# Building a nanobody against a helix face with an acid in its middle

D16 is the residue to notice first on this target. It is an acid on a helix face that is otherwise largely greasy, with L12, V15, L19 and V23 as neighbours. R20 adds a positive charge on the helices, and R40 adds another on a nearby strand. A binder here has to cover hydrophobic surface without mishandling those charges.

The target is a YCII-related domain-containing protein from Acinetobacter, and the binder is a nanobody. Every structure and outcome below was computed, not measured: any effect on binding is a prediction, and whether these designs really bind is unknown.

Target sequence: MYIIQLQYQKPLEEVDVYLRDHVKWLKQQFECGHFIAAGRKDPVTGGVLFAKNMPLAELEEILKLDPFQAVAQYDITKLDVGLTHADFENLKGI

Starting nanobody: EVQLVESGGGLVQAGGSLGLSCSASGLTALFNSMGWYRQAPGKQREFVARIKWTGSINYADTVKGRFTISRDNAKNTVYLQMNSLKPEDTAVYYCSSVLGRDEEYWGQGTLVTVSS

Folding the sequences together gives this model.
Amino acid sequence: MYIIQLQYQKPLEEVDVYLRDHVKWLKQQFECGHFIAAGRKDPVTGGVLFAKNMPLAELEEILKLDPFQAVAQYDITKLDVGLTHADFENLKGI
Amino acid sequence: EVQLVESGGGLVQAGGSLGLSCSASGLTALFNSMGWYRQAPGKQREFVARIKWTGSINYADTVKGRFTISRDNAKNTVYLQMNSLKPEDTAVYYCSSVLGRDEEYWGQGTLVTVSS
């Protein structure tokens, strides 16, 4: 799977301008099954997205459509989950 | 469909405490700001408390130090702990949720009555 870290590059007031459209984009990615989870960082410096395994070029095209491109930087990490708690074995191989 | 459902209203003696909750459905907790407003009979709806999606909290002057807003993002629920209640706190309390600047949703309200 991929871990995508968003780091806000603009004041939160400017990020707020894109929230509606960002949420719309997020919902679309969950509906089509590209994303596993999304979270807000604490403190609020950005967000984290979890995407299913796919070709990296495909993920990059999906992220280009995110309205938060105007206010954030993206850091993509490919994660191969090899060890889990028994209750979270469904994370392996995704 | 966005739905906001308040609970916890009721009758309480002056000086007492009461906790309100509001559960949201059809909304993402990541980016909504949530809050409480109240309306006493014959009065305009007034702001009580807000917790923004950024974590920033604001209170009306009339409730500062007595009321505490909090939220549970996993449950998409906002809470209002009301302490040192006064008869003038008697009102219908409405939950609100805002996404961005324009998309505002309201609950049906819960009645709080503070007896002297």

Residues are numbered sequentially along each chain, not by an antibody scheme. At the start, the binder's W53 covered Y8, V15, L19, R40 and V44 and hydrogen-bonded to D16. L30 and F31 in CDR1, T54 in CDR2, and L99 and E103 in CDR3 filled in around it. Each step below was compared with the working design, meaning the best one so far.

## 1. L30I and F31L

Both swaps sat in CDR1. L30 lay against the target's A38 and G39, and its backbone hydrogen-bonded to R40. F31 covered L19, H22, V23 and F68.

L30I plus F31L, and predicted binding to the target: downward. The working design stayed as it was. Neither new side chain settled into a reliable modelled position, so there are no new contacts to read. Leucine's smaller bulk at 31 may have contributed, but the pair can't be separated.

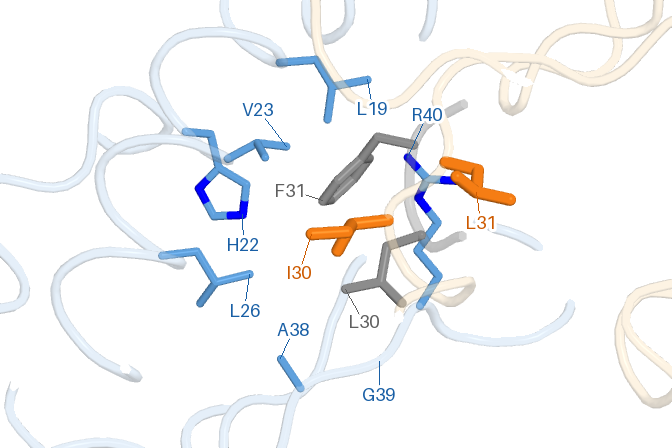
Close-up of L30I and F31L beside the target's L19, H22, V23 and R40, with old side chains in gray, new ones in orange and target residues in blue. In every panel, a dashed line is a polar contact in that particular model; some don't hold up in repeat predictions, and the text doesn't count them.

## 2. T28F and F31L

T28, also in CDR1, came no closer than the edge of V23. F31 still had its contacts with L19, H22, V23 and F68.

In terms of binding, T28F with F31L presumably makes the binder about equal to the working design, which was kept. F28 reached V23, L26, K27 and the target's F30, while L31 touched V23 and R40. The binder shifted, and W53 lost its backbone hydrogen bond to R40. New aromatic surface at 28 may have offset what was lost elsewhere.

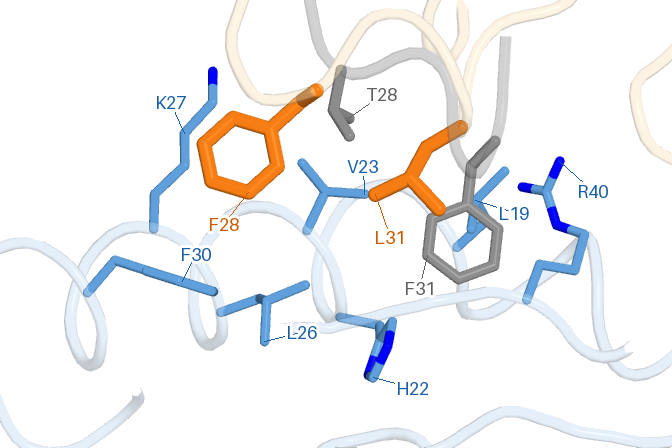
Close-up of T28F and F31L beside the target's V23, L26, K27, F30 and R40.

## 3. F31H and L99M

F31 was swapped again, this time along with L99, a CDR3 residue resting on V23.

According to the prediction, the F31H and L99M variant binds the target worse than the working design, which stayed in place. Neither new residue had a dependable modelled position. Histidine is more polar than phenylalanine and so probably a poorer match for L19 and V23, though L99M may share the blame.

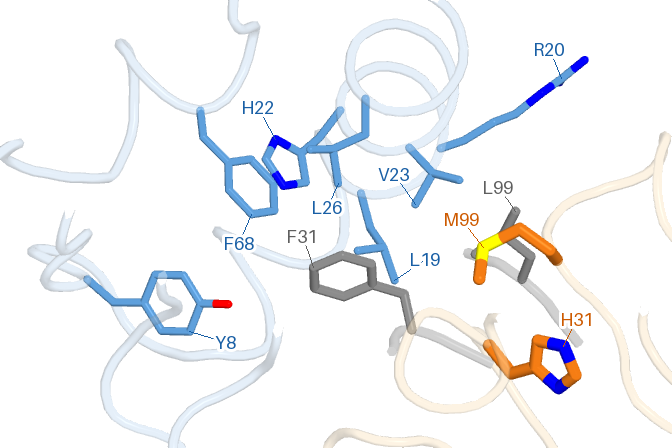
Close-up of F31H and L99M beside the target's L19, R20, H22, V23 and F68.

## 4. L30F and R101E

L30 had its contacts with A38 and G39 and its backbone hydrogen bond to R40. R101, in CDR3, only grazed E13 and V17.

Following L30F and R101E, predicted binding to the target was enhanced, and both swaps were carried into the working design. F30 moved onto V23 and L26, and E101 skirted R20. The binder shifted: F31 gave up its side-chain contacts for a backbone hydrogen bond to R40, and K52 formed a salt bridge with D16. A larger aromatic ring on greasy helix surface is a plausible gain, but the swaps came together.

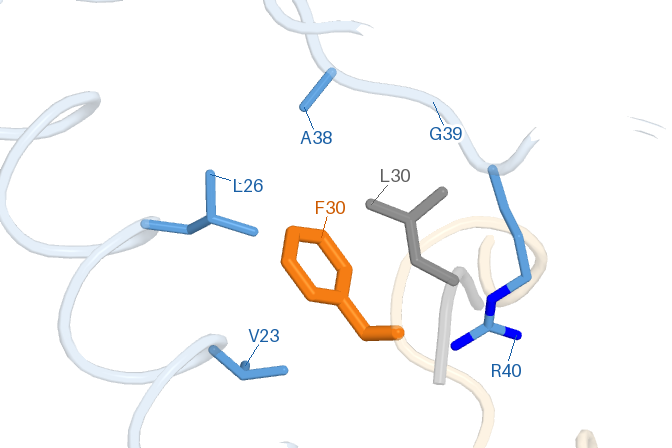
Close-up of L30F beside the target's V23, L26, A38, G39 and R40.

## 5. F30V and T54R

F30 now covered V23 and L26. T54, in CDR2, touched L12 and D16.

Scored F30V with T54R. Verdict: a large predicted loss, so the working design was unchanged. Neither new side chain could be placed with confidence. Valine offers far less surface than phenylalanine, which may be part of the reason; arginine's share is unknown, even with an acid nearby.

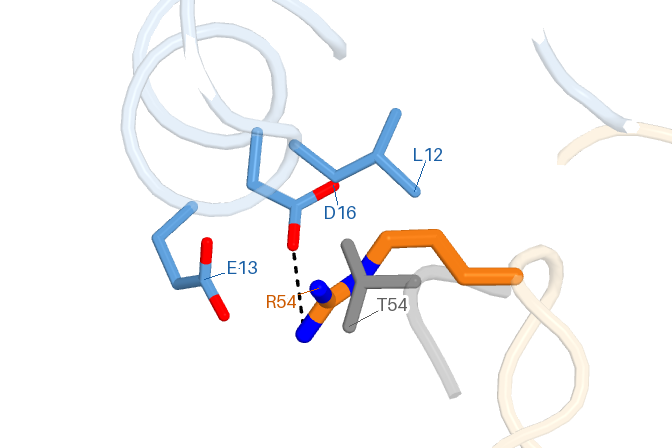
Close-up of T54R beside the target's L12, E13 and D16.

## 6. F31Y and D102W

F31 was holding R40 through its backbone. D102, in CDR3, made a salt bridge with R20.

If the binder takes on F31Y and D102W, its engagement with the target will likely be impaired; the working design stood. Y31 lay on L19, V23 and L26, and W102 rested on R20 without the charge pairing. After a shift, F30 left V23 and L26 and hydrogen-bonded to R40 through its backbone. Losing the opposite charge beside R20 may have hurt, but the swaps and the shift are entangled.

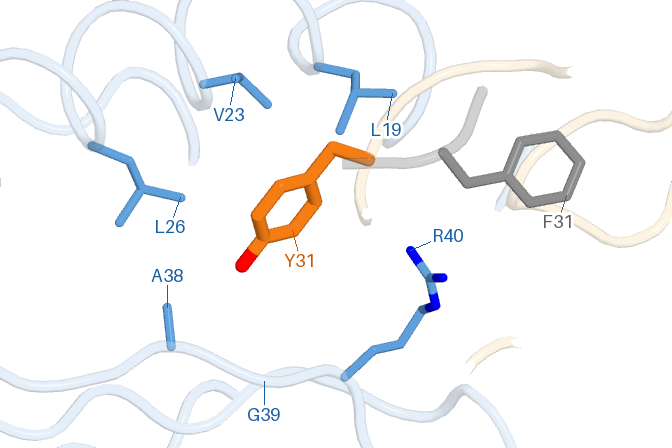
Close-up of F31Y beside the target's L19, V23, L26 and R40.

## 7. T54W

This swap came alone. T54 was a small residue touching L12 and D16.

T54W, and predicted binding to the target: upward. W54 joined the working design. It spread over L12, E13, D16 and V44, and the binder shifted so that F30 packed against R40 and hydrogen-bonded to it through the backbone, while T28 reached V23. The likeliest reason is size: tryptophan covers much more of this surface than threonine.

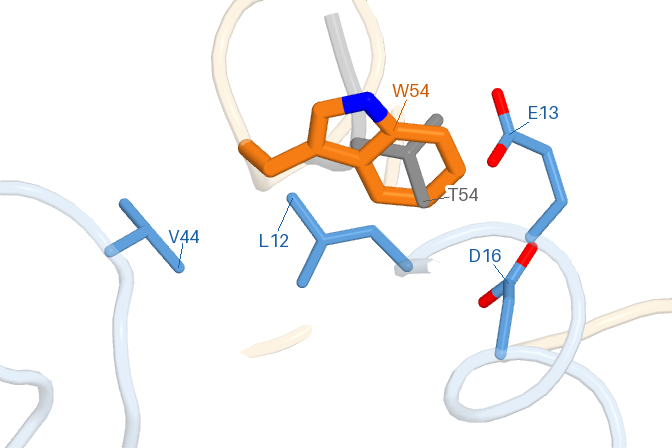
Close-up of T54W beside the target's L12, E13, D16 and V44.

## 8. F31L

F31 had by now come to rest on L19, V23 and L26, and this time it was swapped alone.

In terms of binding the target, F31L presumably makes the binder inferior to the working design, which was retained. L31 only brushed L19, V23 and R40, and F30 lost its packing against R40. Leucine probably lacks the reach to fill the space the phenylalanine occupied.

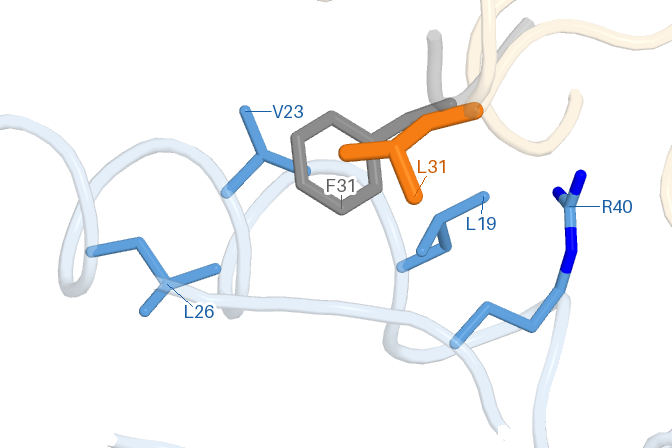
Close-up of F31L beside the target's L19, V23, L26 and R40.

## 9. T28Y and L99N

T28 touched V23 and K27. L99 had settled among L19, R20 and V23.

According to the prediction, the T28Y and L99N variant binds the target worse than the working design, so neither swap was kept. Y28 held the same two contacts, while N99 kept only R20. Polar asparagine is probably a poor partner for L19 and V23, although T28Y was changed at the same time.

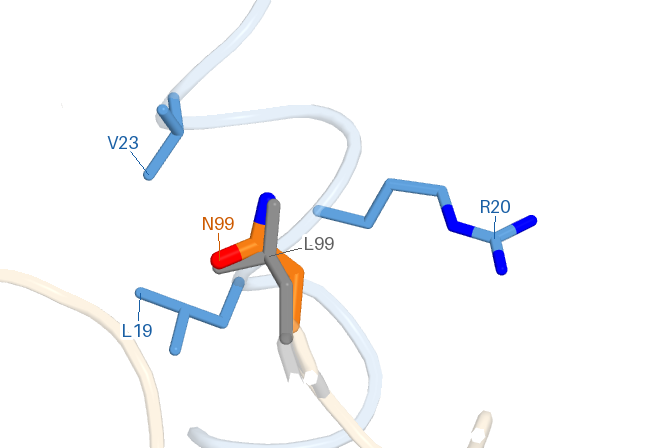
Close-up of L99N beside the target's L19, R20 and V23.

## 10. F30Y and L99F

F30 packed on R40 and hydrogen-bonded to it through its backbone. L99 sat on L19, R20 and V23.

Following F30Y and L99F, predicted binding was reduced, and the working design remained. Both new residues kept the old contacts, and Y30's side chain added a hydrogen bond to the backbone of R40. But T28 lost V23, and W53 lost Y8 and V44. The extra bulk may have disturbed these neighbours; which swap was responsible is unclear.

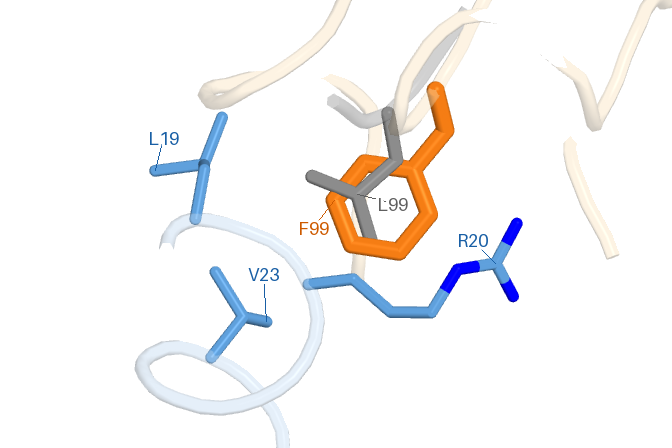
Close-up of L99F beside the target's L19, R20 and V23.

## 11. A29V and W54T

A29, in CDR1, had no steady contact with the target. W54 covered L12, E13, D16 and V44.

Scored A29V with W54T. Verdict: a predicted loss, leaving the working design alone. V29 also touched nothing steadily, and T54 kept only L12. W53 lost V44, and T28 lost V23. The smaller side chain at 54 is the likelier cause, given the surface it uncovered, but A29V was not tested alone.

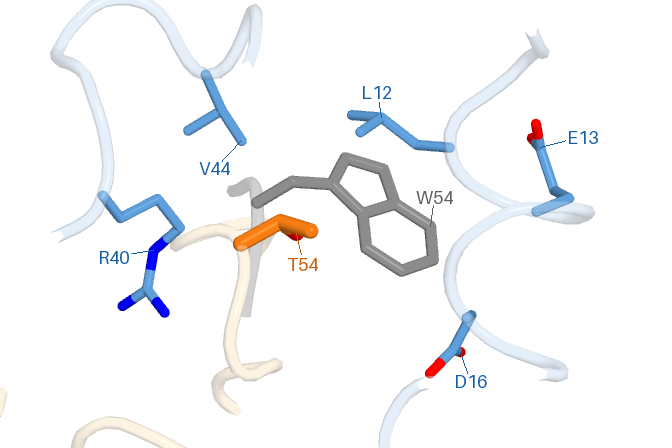
Close-up of W54T beside the target's L12, E13, D16 and V44.

## 12. T28F and D102Q

T28 touched V23 and K27. D102 packed on R20 and paired with its charge.

If the binder takes on T28F and D102Q, its engagement with the target will likely be enhanced. Both entered the working design. F28 covered V23, L26, K27 and the target's F30, and Q102 still packed on R20, without the salt bridge. E101 now sat near D16, acid facing acid. The broader aromatic contact at 28 may have outweighed the lost charge pair, though the two effects were not separated.

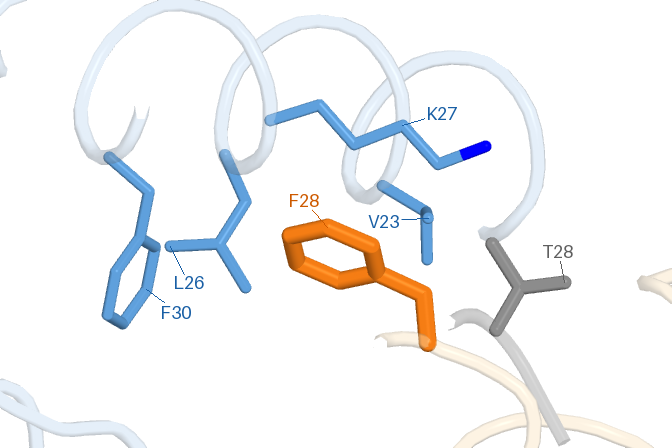
Close-up of T28F beside the target's V23, L26, K27 and F30.

## 13. F30D and L99I

F30 held R40 by packing and by a backbone hydrogen bond. L99 touched L19, R20 and V23.

F30D with L99I, and predicted binding to the target: sharply downward. The working design was kept. D30 barely reached R40, and I99 lost V23. F31 gained a backbone hydrogen bond to R40, and K52 a salt bridge with D16, evidently without making up the difference. Aspartate's charge could suit an arginine, but it is too small to replace the ring's packing.

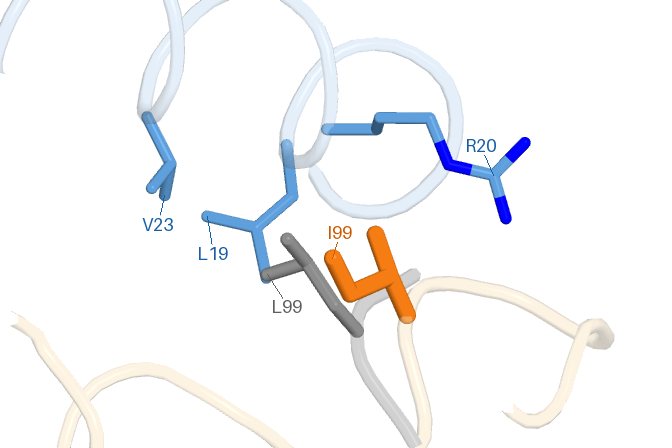
Close-up of L99I beside the target's L19, R20 and V23.

## 14. F31Y and W54F

F31 rested on V23 and L26, and W54 on L12, E13, D16 and V44.

In terms of binding, F31Y with W54F presumably makes the binder inferior to the working design, which stood. Yet both new residues kept the contacts of the old ones. K52 gained a salt bridge with E13, and W53 lost L12. These contacts don't clearly explain the result; phenylalanine's smaller ring at 54 is one possibility.

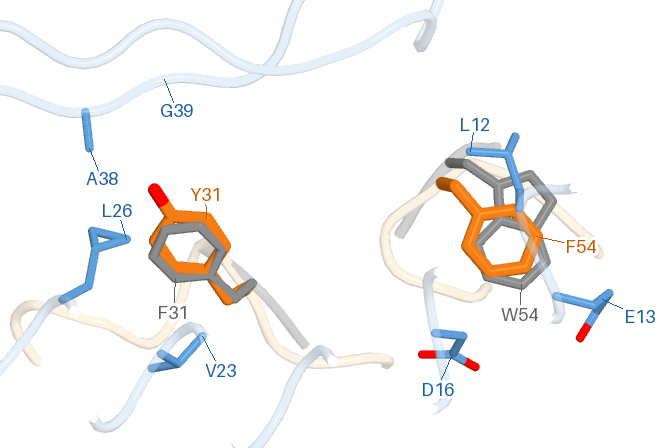
Close-up of F31Y and W54F beside the target's L12, E13, D16, V23 and L26.

## 15. V98L and E101V

V98, in CDR3, made no steady contact with the target. E101 sat close to D16, like charge near like charge.

According to the prediction, the V98L and E101V variant binds the target better than the working design, and it took that role. L98 still touched nothing steadily. V101 packed on D16, and the side chain of Q102 hydrogen-bonded to the backbone of V17, while E103 lost R20. Removing the repulsion between two acids is a likely reason, with V98L's part unresolved.

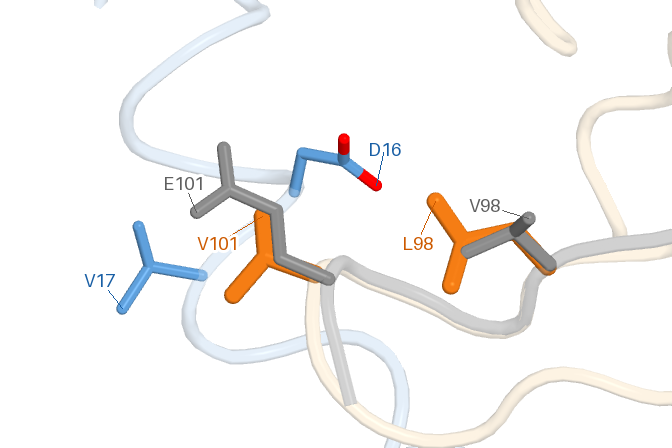
Close-up of V98L and E101V beside the target's D16 and V17.

## 16. F28Y and F31M

F28 touched V23, K27 and the target's F30. F31 covered L19, V23 and L26.

Following F28Y and F31M, predicted binding was essentially unaltered, and the working design was left as it was. Y28 lost the target's F30. M31 lost L19 but gained a backbone hydrogen bond to R40, while the binder's F30 stopped packing there. Methionine is long and hydrophobic, which may let it stand in for phenylalanine.

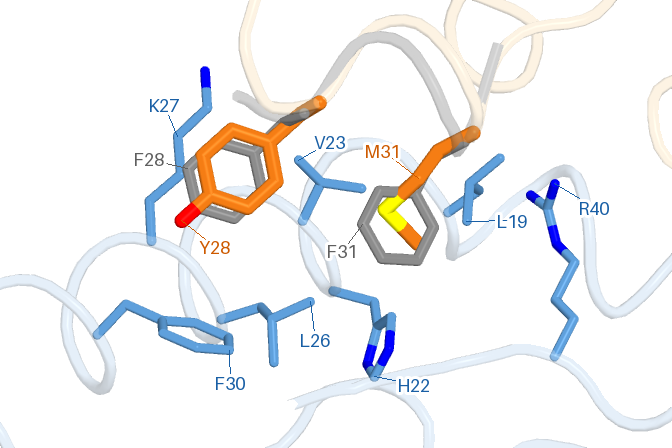
Close-up of F28Y and F31M beside the target's L19, V23, L26, K27, F30 and R40.

## 17. F28Y

The same swap at 28 was then made alone, starting from the same contacts with V23, K27 and the target's F30.

Scored F28Y. Verdict: neutral, by prediction, with no change to the working design. Y28 kept V23 and K27 and lost only the target's F30. Tyrosine retains an aromatic ring, probably enough to preserve most of the contact.

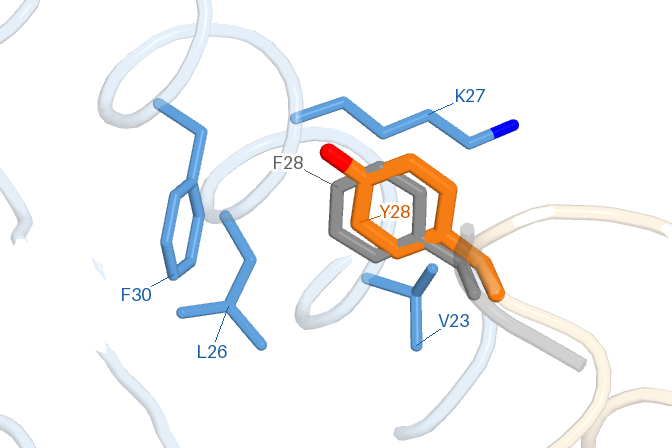
Close-up of F28Y beside the target's V23, L26, K27 and F30.

## 18. F28E and L99G

F28 had the same three contacts, and L99 still sat on L19, R20 and V23.

If the binder takes on F28E and L99G, its engagement with the target will likely be impaired, so the working design held. E28 kept only V23, and G99 barely met R20. Q102 lost both V17 and R20, though E104 came to rest on R20. Glycine has no side chain with which to cover L19 and V23, a probable part of the loss.

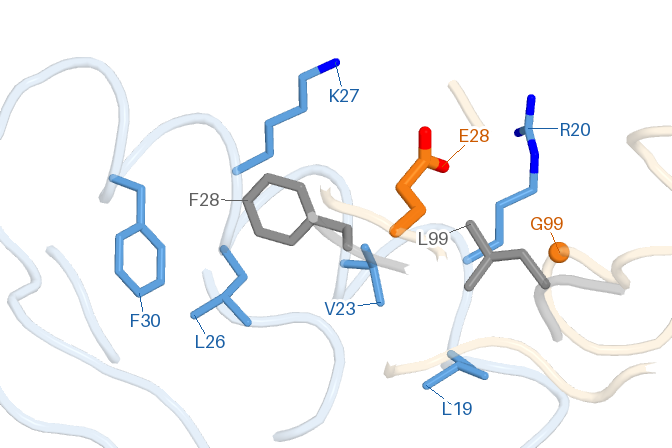
Close-up of F28E and L99G beside the target's L19, R20, V23, L26, K27 and F30.

## 19. F28S and L99G

L99G appeared again, now with serine at 28. The old contacts were the same as in the previous step.

F28S with L99G, and predicted binding to the target: steeply downward. The working design stayed. S28 and G99 only grazed V23 and R20. V101 lost D16, and Q102 lost V17 and R20, despite a new salt bridge from E104 to R20. Two small residues probably left too much greasy surface uncovered.

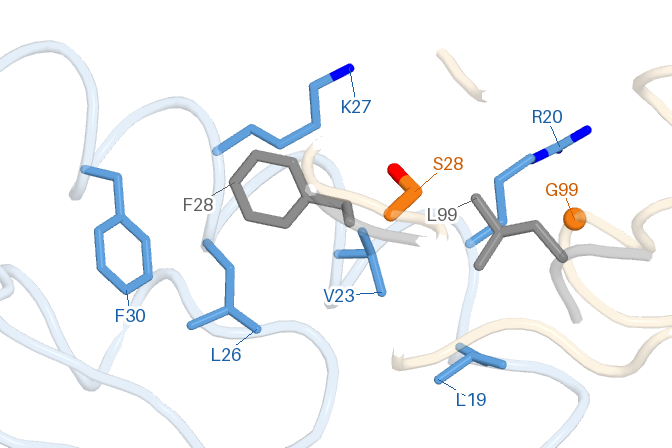
Close-up of F28S and L99G beside the target's L19, R20, V23, L26, K27 and F30.

## The overall best

The best design is the one set at step 15. It differs from the start by T28F, L30F, T54W, V98L, R101V and D102Q, and is predicted to bind far better.

Final nanobody: EVQLVESGGGLVQAGGSLGLSCSASGLFAFFNSMGWYRQAPGKQREFVARIKWWGSINYADTVKGRFTISRDNAKNTVYLQMNSLKPEDTAVYYCSSLLGVQEEYWGQGTLVTVSS

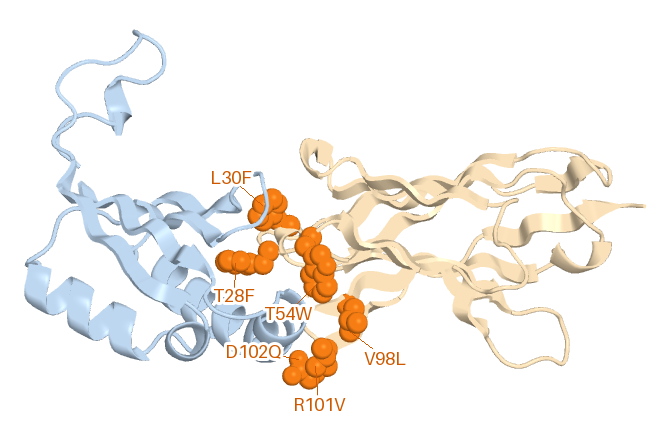
The whole modelled complex, with the target in pale blue, the binder in pale orange, and the side chains that differ from the start as orange spheres.

## What this target wants from a binder

The predictions favor a broad aromatic surface. W53, never swapped, sits at the centre, covering the helix face and R40 while hydrogen-bonding to D16. Beside it, position 54 wants tryptophan: it gained alone over threonine, and the variants with threonine or phenylalanine there fell back, though each had a partner swap.

In CDR1, position 28 suits an aromatic ring over V23 and K27, and phenylalanine and tyrosine look interchangeable. Serine and glutamate fared poorly, but only alongside L99G. Position 30 favors phenylalanine; valine and aspartate came with large losses, again in pairs. Position 31 wants a long hydrophobic side chain. Leucine lost when tested alone in a later working design, while methionine seemed tolerable next to Y28.

In CDR3, leucine is the safest choice at 99, since every variant that replaced it ranked worse, always with a second swap. Near D16, position 101 seems better with a small hydrophobic residue than with an acid. Position 102 can pack on R20 as glutamine, so a salt bridge there appears dispensable.

What to avoid, on these predictions, is shrinking the side chains that cover the helix face, putting polar groups against L19 and V23, or placing an acid beside D16.